Researcher: The target is a DnaA C-terminal domain-containing protein from Chloracidobacterium sp.: MLLLPFDADLLLNVIEQVFEMERENFFGSGKNKRIITAKEVFILIGKESGATITEMSRIVGLDQSNAGRRFDAARQKCKTDPEFESTWKKVQEQYKQRIALSHV

The starting nanobody is: QVQLQESGGGLVQPGGSLRLSCAASGFTVSGVSFSWVRQAPGEGREWVSSIMGSDGETFYAKSVKGRFTIARDNVKNTLYLLMDSLKSDDTAVYYCAKVLHEGGLTTISWGQGTQVTVSS

Here is the predicted structure of the unmutated complex.
């Protein structure tokens, strides 16, 4: 079985390390590009791992329509923004390594 | 056949240092992501450190950051964990692990482990 349950705490730990960002800033009301990008990457990987937009909106502190827009924007950035794609792949690679190791 | 073999463990006093090695055979270590994981008696496995295959960035658990260093030696086809300022809480069996995600499959290659004991 290769499907692993989504672990939001682990993904946040990975995001903290990759973005060099404190968890309090991630949950804060700040709207700078780093925080927005971190939330977009979180939502992308959460959806990839089987979480719903409703679940993601609650965790990142956005309403559902806003979380949906962030997801759509992030999907487009994967295709059009090499810097975003690189960051997303770094987080994805580390998360996939660690989630696999936590279930052995 | 992919194989990982850990070595370099032993008995050391608090404050001491050790270098663990993870020799790889059957594949080259360049461009491959690896992790060190440890397991103390009666406890679950604890992630210690990773090195990313994509860009060589390194990451550490809070409990070891600043004291441990993960490294890759492409010439010797070997991974290292350099451990400084060792504490009794670091006592565990240490494993290196390679996680491969390919075609929707996840496979994990483990070594046999090497014992580190920190005791006065």
């Amino acid at each position: 079985m290769l499907l692993l349950p989504f672990d939001a705490d682990l993904l946040l730990n990975v995001i903290e390390q990759v973005f060099e960002m404190e968890r309090e800033n991630f949950f804060g009301s700040g709207k700078n590009k780093r925080i927005i990008t971190a939330k977009e990457v979180f939502i992308l990987i959460g959806k990839e791992s089987g979480a719903t937009i409703t679940e993601m909106s609650r965790i990142v502190g956005l309403d559902q329509s806003n979380a949906g827009r962030r997801f759509d924007a992030a999907r487009q950035k994967c295709k059009t923004d090499p810097e975003f794609e690189s960051t997303w792949k770094k987080v994805q690679e580390q998360y996939k390594q660690r989630i696999a190791l936590s279930h052995v | 056949q992919v194989q990982l073999q850990e070595s370099g463990g032993g008995l050391v006093q608090p404050g001491g240092s050790l270098r663990l090695s993870c020799a790889a055979s059957g594949f080259t270590v360049s461009g491959v992501s690896f992790s060190w994981v440890r397991q103390a008696p009666g406890e679950g496995r604890e992630w210690v450190s990773s090195i990313m295959g994509s860009d060589g960035e390194t990451f550490y658990a809070k409990s070891v950051k600043g004291r441990f260093t993960i490294a890759r030696d492409n010439v010797k086809n070997t991974l290292y964990l350099l451990m400084d300022s060792l504490k009794s809480d670091d006592t565990a069996v240490y494993y290196c692990a390679k996680v491969l995600h390919e075609g929707g499959l996840t496979t994990i290659s483990w070594g046999q482990g090497t014992q580190v004991t920190v005791s006065s």

Where do they meet?

Modeller: Mostly on the target's helices, around V14 to V18 and K90 to L101, numbering each chain sequentially. The binder's CDR2 faces target K90, E93, Q94, Q17 and V18, while CDR3 and the framework cover much of target K96 to V104. The structures are predictions, and every statement about binding is drawn from them without measurement.

Researcher: What does T106M do in CDR3?

Modeller: Predicted affinity holds steady. Threonine only grazes target A100, whereas the longer methionine rests against both A100 and L4. The added contact brings no clear benefit, so the starting design remains the parent.

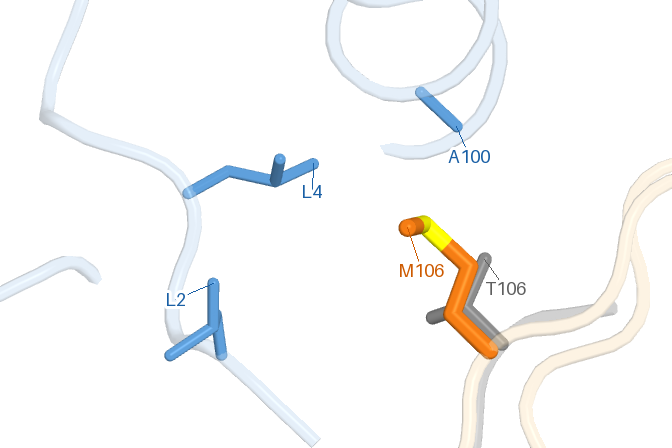
T106M near target L2, L4 and A100, with the old side chain gray, the new one orange and target residues blue. The close-ups each come from a single predicted structure, whose polar contacts are dashed; a bond that most other predictions lack is treated as absent in the text.

Researcher: And its neighbour, L105Y?

Modeller: The variant comes out level in the prediction. Leucine has no lasting partner, and tyrosine reaches target M1. A chain end may be too mobile to offer much, and leucine stays.

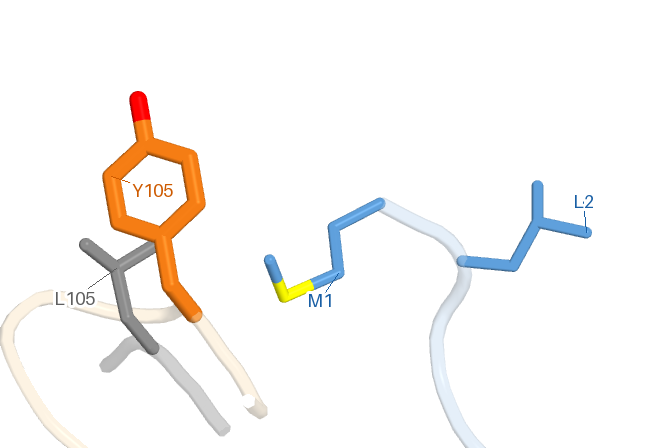
L105Y beside target M1 and L2.

Researcher: What about V99N, earlier in CDR3?

Modeller: Predicted affinity falls. Valine lies against target Q97 and L101, and its backbone hydrogen-bonds to Q97. With asparagine, the model cannot place the binder reliably. A polar amide probably suits the greasy surface of L101 poorly.

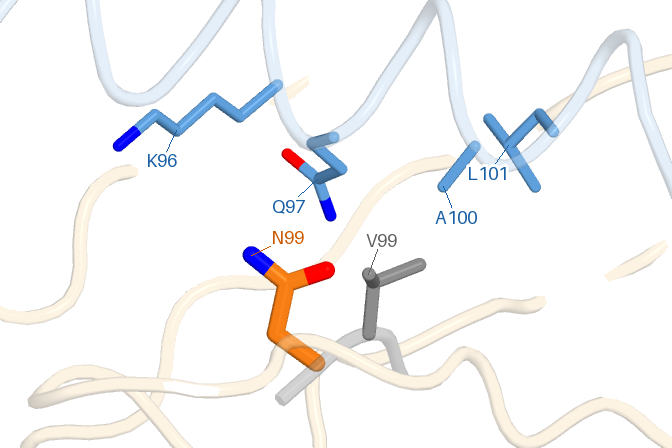
V99N among target K96, Q97, A100 and L101.

Researcher: How does H101K fare in the same loop?

Modeller: It is less likely to bind, by the model. Histidine leans on target K96 and hydrogen-bonds to its backbone. The lysine variant has no dependable docked structure, so repulsion between the two lysines is only a plausible explanation.

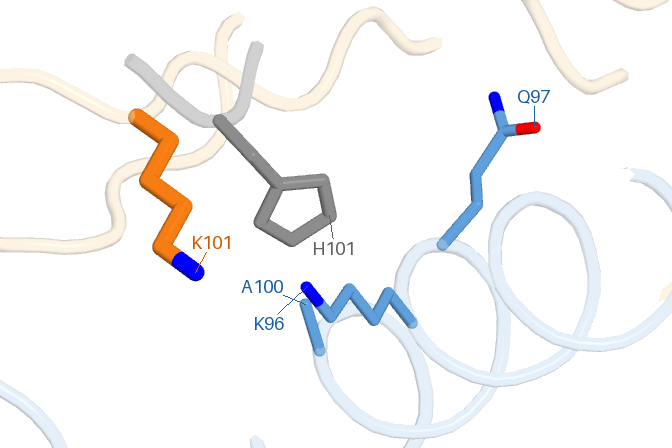
H101K with target K96, Q97 and A100.

Researcher: What happens with T58P in CDR2?

Modeller: It comes out ahead in the prediction and becomes the parent. Neither residue keeps any contact with the target, so contacts do not explain this. Proline restricts the backbone and might steady the binder's neighbouring E57 and F59, which do touch the target.

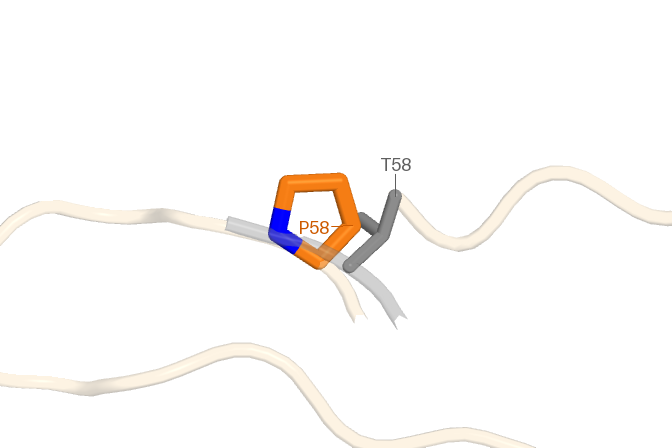
T58P, with no target residue close enough to be drawn.

Researcher: And G53E, also in CDR2?

Modeller: Predicted affinity drops. Glycine's backbone hydrogen bond to target E93 gives way to a negative side chain close to that same acid, which likely repels it. Binder W47 also loses touch with target Q17, and binder I108 with target V104.

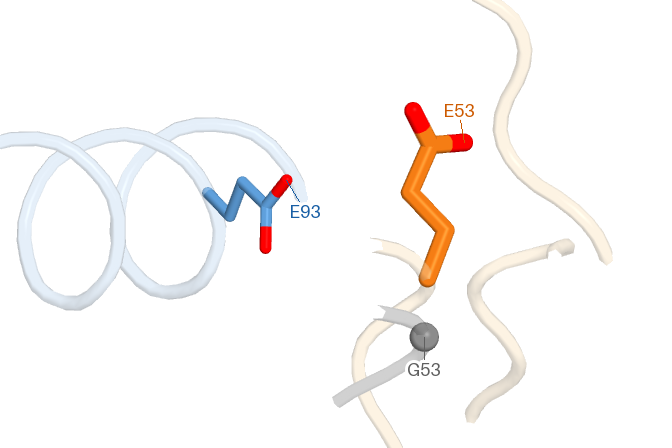
G53E next to target E93.

Researcher: Back in CDR3, what does V99T give?

Modeller: This variant falls behind in the prediction. Valine's fit against target Q97 and L101 is replaced by an uncertain placement of the binder. Threonine has nearly valine's shape but swaps a methyl for a hydroxyl, so together with asparagine it suggests that this position needs to be nonpolar.

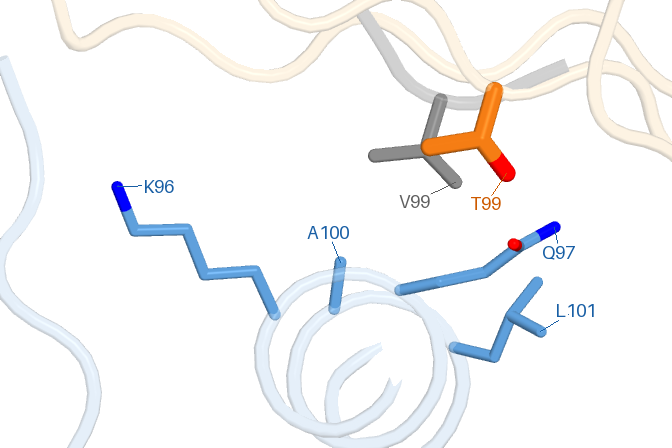
V99T among target K96, Q97, A100 and L101.

Researcher: What about G53A?

Modeller: The model rates it less likely to bind. Alanine merely brushes target E93, without glycine's backbone hydrogen bond, and binder S33 no longer rests on target Q97. Since even a neutral methyl costs something, limited room or a backbone shape that favors glycine could explain both mutations here.

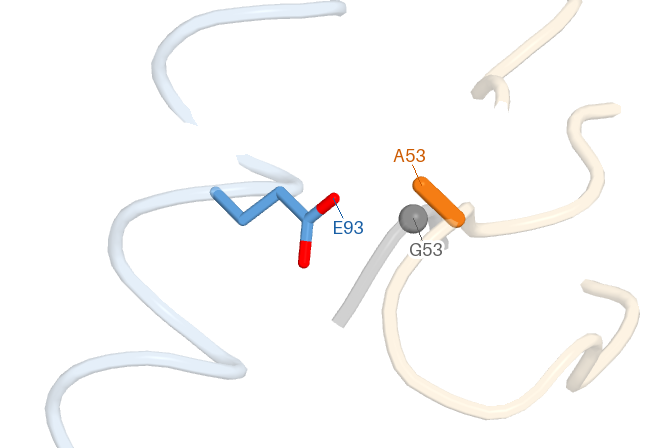
G53A next to target E93.

Researcher: How does H101D compare?

Modeller: It comes out behind the parent in the prediction. Aspartate keeps histidine's contact with target K96 and adds a salt bridge. Elsewhere, binder S33 trades packing on target Q97 for a backbone hydrogen bond, binder V99 loses its own bond to Q97, and binder W47 leaves target Q17. Those shifts may outweigh the new charge pair.

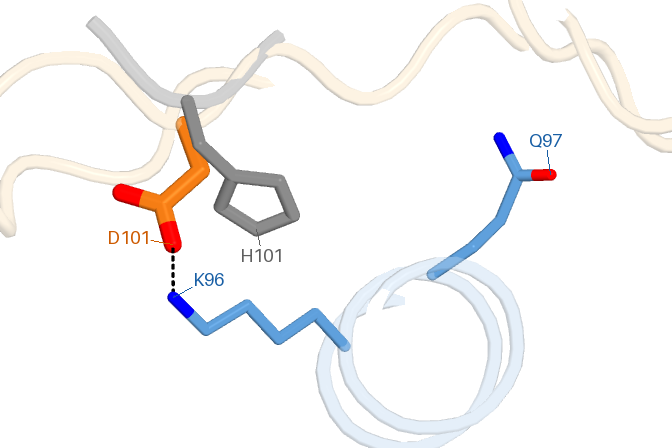
H101D with target K96 and Q97.

Researcher: And T106I?

Modeller: Predicted affinity rises, and the mutation joins T58P in the parent. Threonine only skims target M1 and A100 in this background, while isoleucine settles against target L4. Pairing two hydrophobic side chains may help, though methionine also reaches L4 without a gain, so that contact alone is not the explanation.

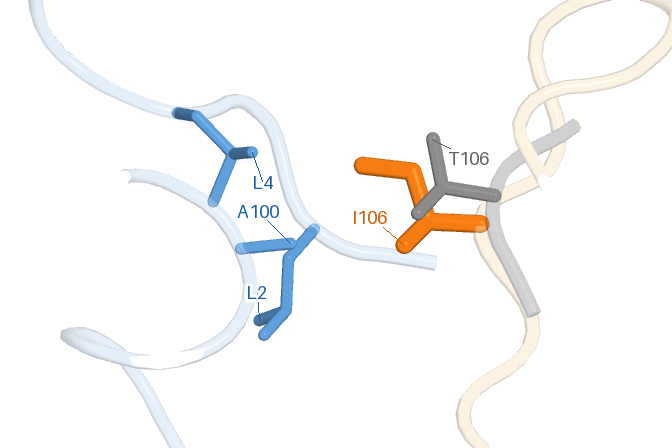
T106I near target L2, L4 and A100.

Researcher: What if that side chain is shortened, with I106A?

Modeller: Predicted affinity is about unchanged, and the parent keeps isoleucine. Alanine still touches target L4 and adds a hydrogen bond between its backbone and that of target L2. Binder L105 and I108 pick up target L3 and L101 respectively, while binder S33 and V99 each lose an interaction with target Q97. The gains and losses may cancel.

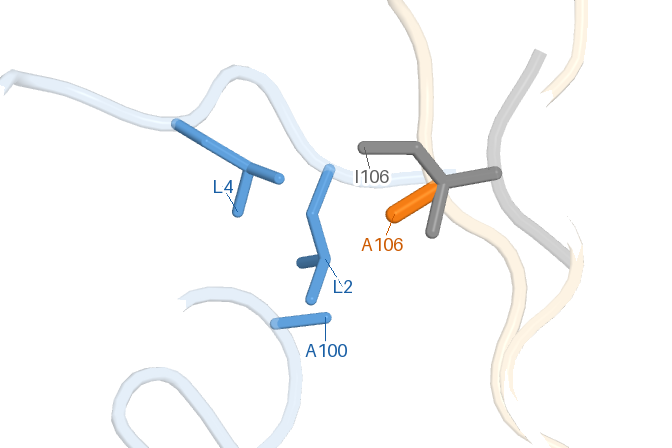
I106A near target L2, L4 and A100.

Researcher: What does I108N do, further along CDR3?

Modeller: Predicted affinity falls sharply. Isoleucine covers target A100 and V104, and with asparagine no trustworthy arrangement of the complex emerges. Those nonpolar side chains offer an amide no hydrogen bonds, so this patch probably needs a hydrophobic partner.

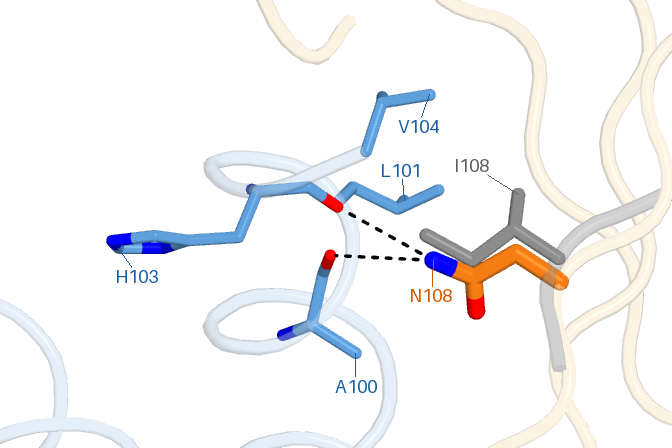
I108N among target A100, L101, H103 and V104.

Researcher: And E57F in CDR2?

Modeller: The variant is more likely to bind, by the model, and becomes the parent. Glutamate's salt bridge to target K90 is lost, but phenylalanine lies across Q17, V18 and K90. Binder S50 gains a hydrogen bond to target Q94, and binder M52 and F59 reach target K90 and V14 respectively, although binder V99 leaves target A100. A broad ring spanning both helical stretches seems worth more than the charge pair.

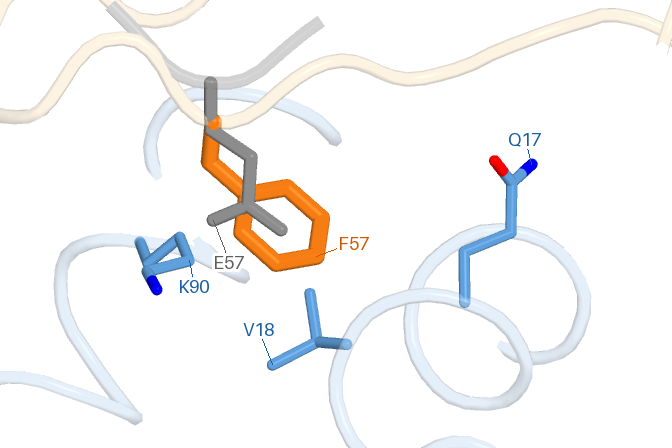
E57F with target Q17, V18 and K90.

Researcher: How about I106L?

Modeller: It roughly ties with the parent in the prediction, so isoleucine stays. Leucine rests on target A100 instead of L4, and binder H101 loses its hydrogen bond to the backbone of target K96. Position 106 appears to accept several ways of fitting.

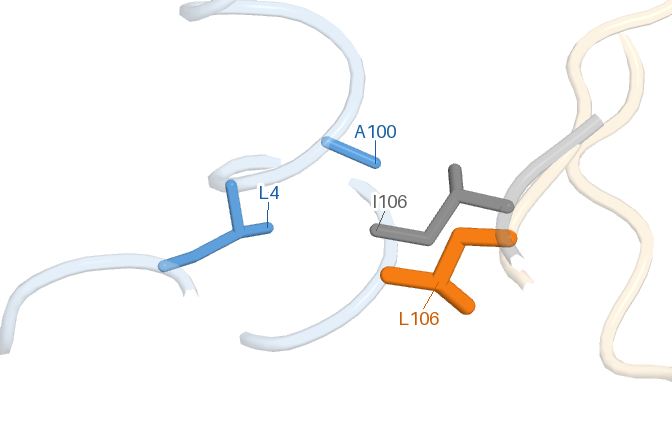
I106L near target L4 and A100.

Researcher: What comes of H101E?

Modeller: Predicted affinity hardly moves, and histidine is retained. Glutamate makes only glancing contact with target K96, without histidine's hydrogen bond. Binder I106 shifts from target L4 to K96, and binder V37 leaves target L101. The contacts do not show why this acid is tolerated when aspartate is not, and the two variants have different parents.

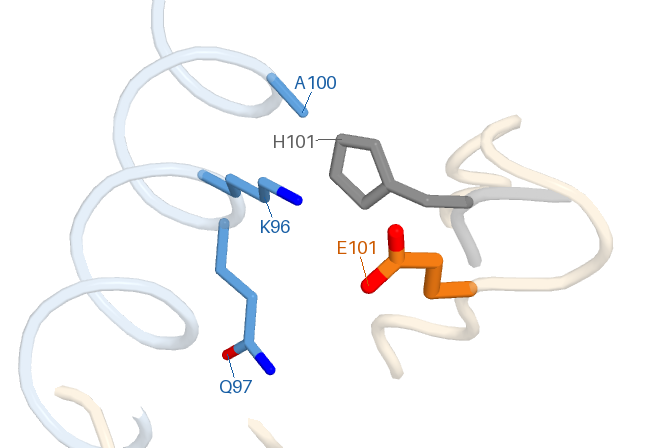
H101E with target K96, Q97 and A100.

Researcher: And F57L?

Modeller: It comes out far behind in the prediction. Leucine holds none of the ring's contacts with target Q17, V18 and K90, and a new contact between binder S33 and target E93 does not compensate. Being hydrophobic is apparently insufficient here without the reach and flat face of phenylalanine.

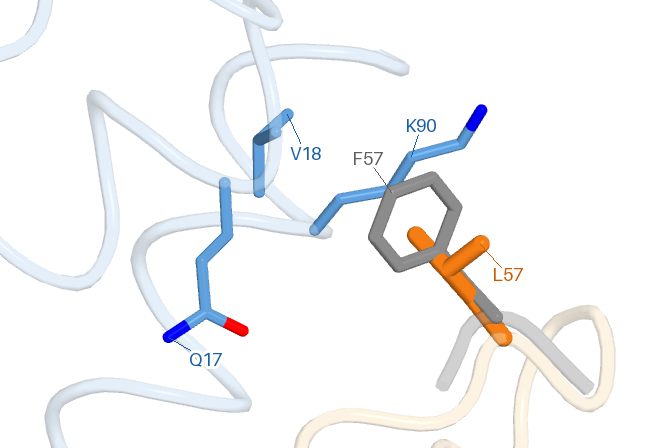
F57L with target Q17, V18 and K90.

Researcher: What does M52A do in CDR2?

Modeller: Predicted affinity rises, and the mutation is kept. Methionine lies against target K90 and E93, while alanine touches only K90. Losing a contact does not itself explain a gain, but removing a long, flexible side chain may ease crowding near binder F57.

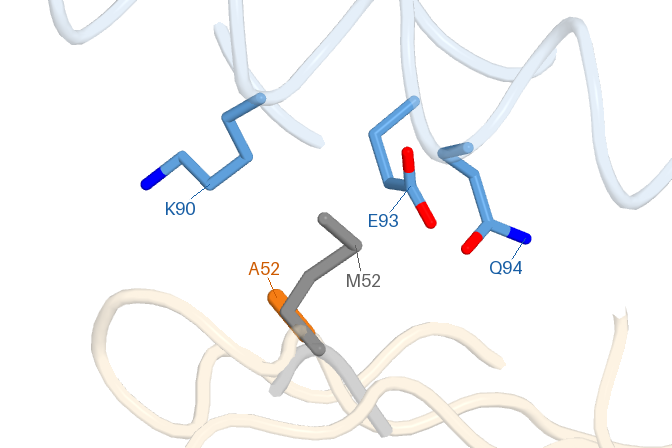
M52A with target K90, E93 and Q94.

Researcher: Which design is best overall?

Modeller: The one carrying M52A+E57F+T58P+T106I, which comes out far ahead of the start in the prediction and has a confidently modelled interface: QVQLQESGGGLVQPGGSLRLSCAASGFTVSGVSFSWVRQAPGEGREWVSSIAGSDGFPFYAKSVKGRFTIARDNVKNTLYLLMDSLKSDDTAVYYCAKVLHEGGLITISWGQGTQVTVSS

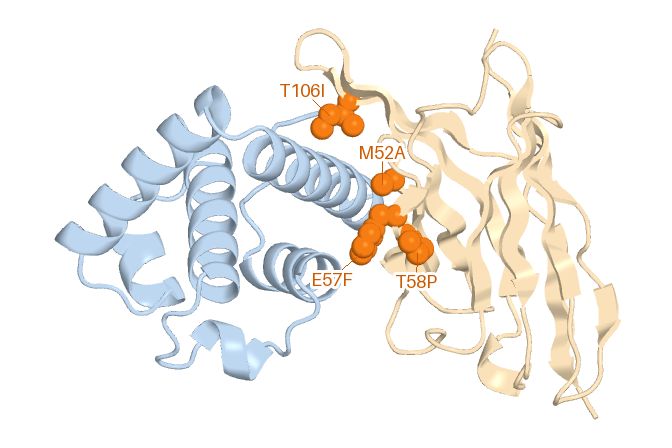
The final complex, with the target pale blue, the binder pale orange and the side chains of M52A+E57F+T58P+T106I as orange spheres.

Researcher: So what does this target want from a binder?

Modeller: The predictions favor nonpolar cover for two patches. Around target V14, Q17 and V18, that comes from the binder's aromatic F57 and F59. Around target A100, L101 and V104, it comes from binder V99 and I108, supported by framework V37 and W110. Polar links complete the interface: binder D55 pairs with target K90, binder S50 with target Q94, and the backbone of binder Y60 with target Q17.

Elsewhere in the binder, they favor a small residue at 52, glycine at 53 and proline at 58. Isoleucine suits 106, with alanine or leucine doing about as well, and histidine suits 101, where only glutamate matches it among the residues tried. They argue against polar side chains at 99 or 108, leucine in place of the ring at 57, an added side chain at 53, and lysine or aspartate at 101.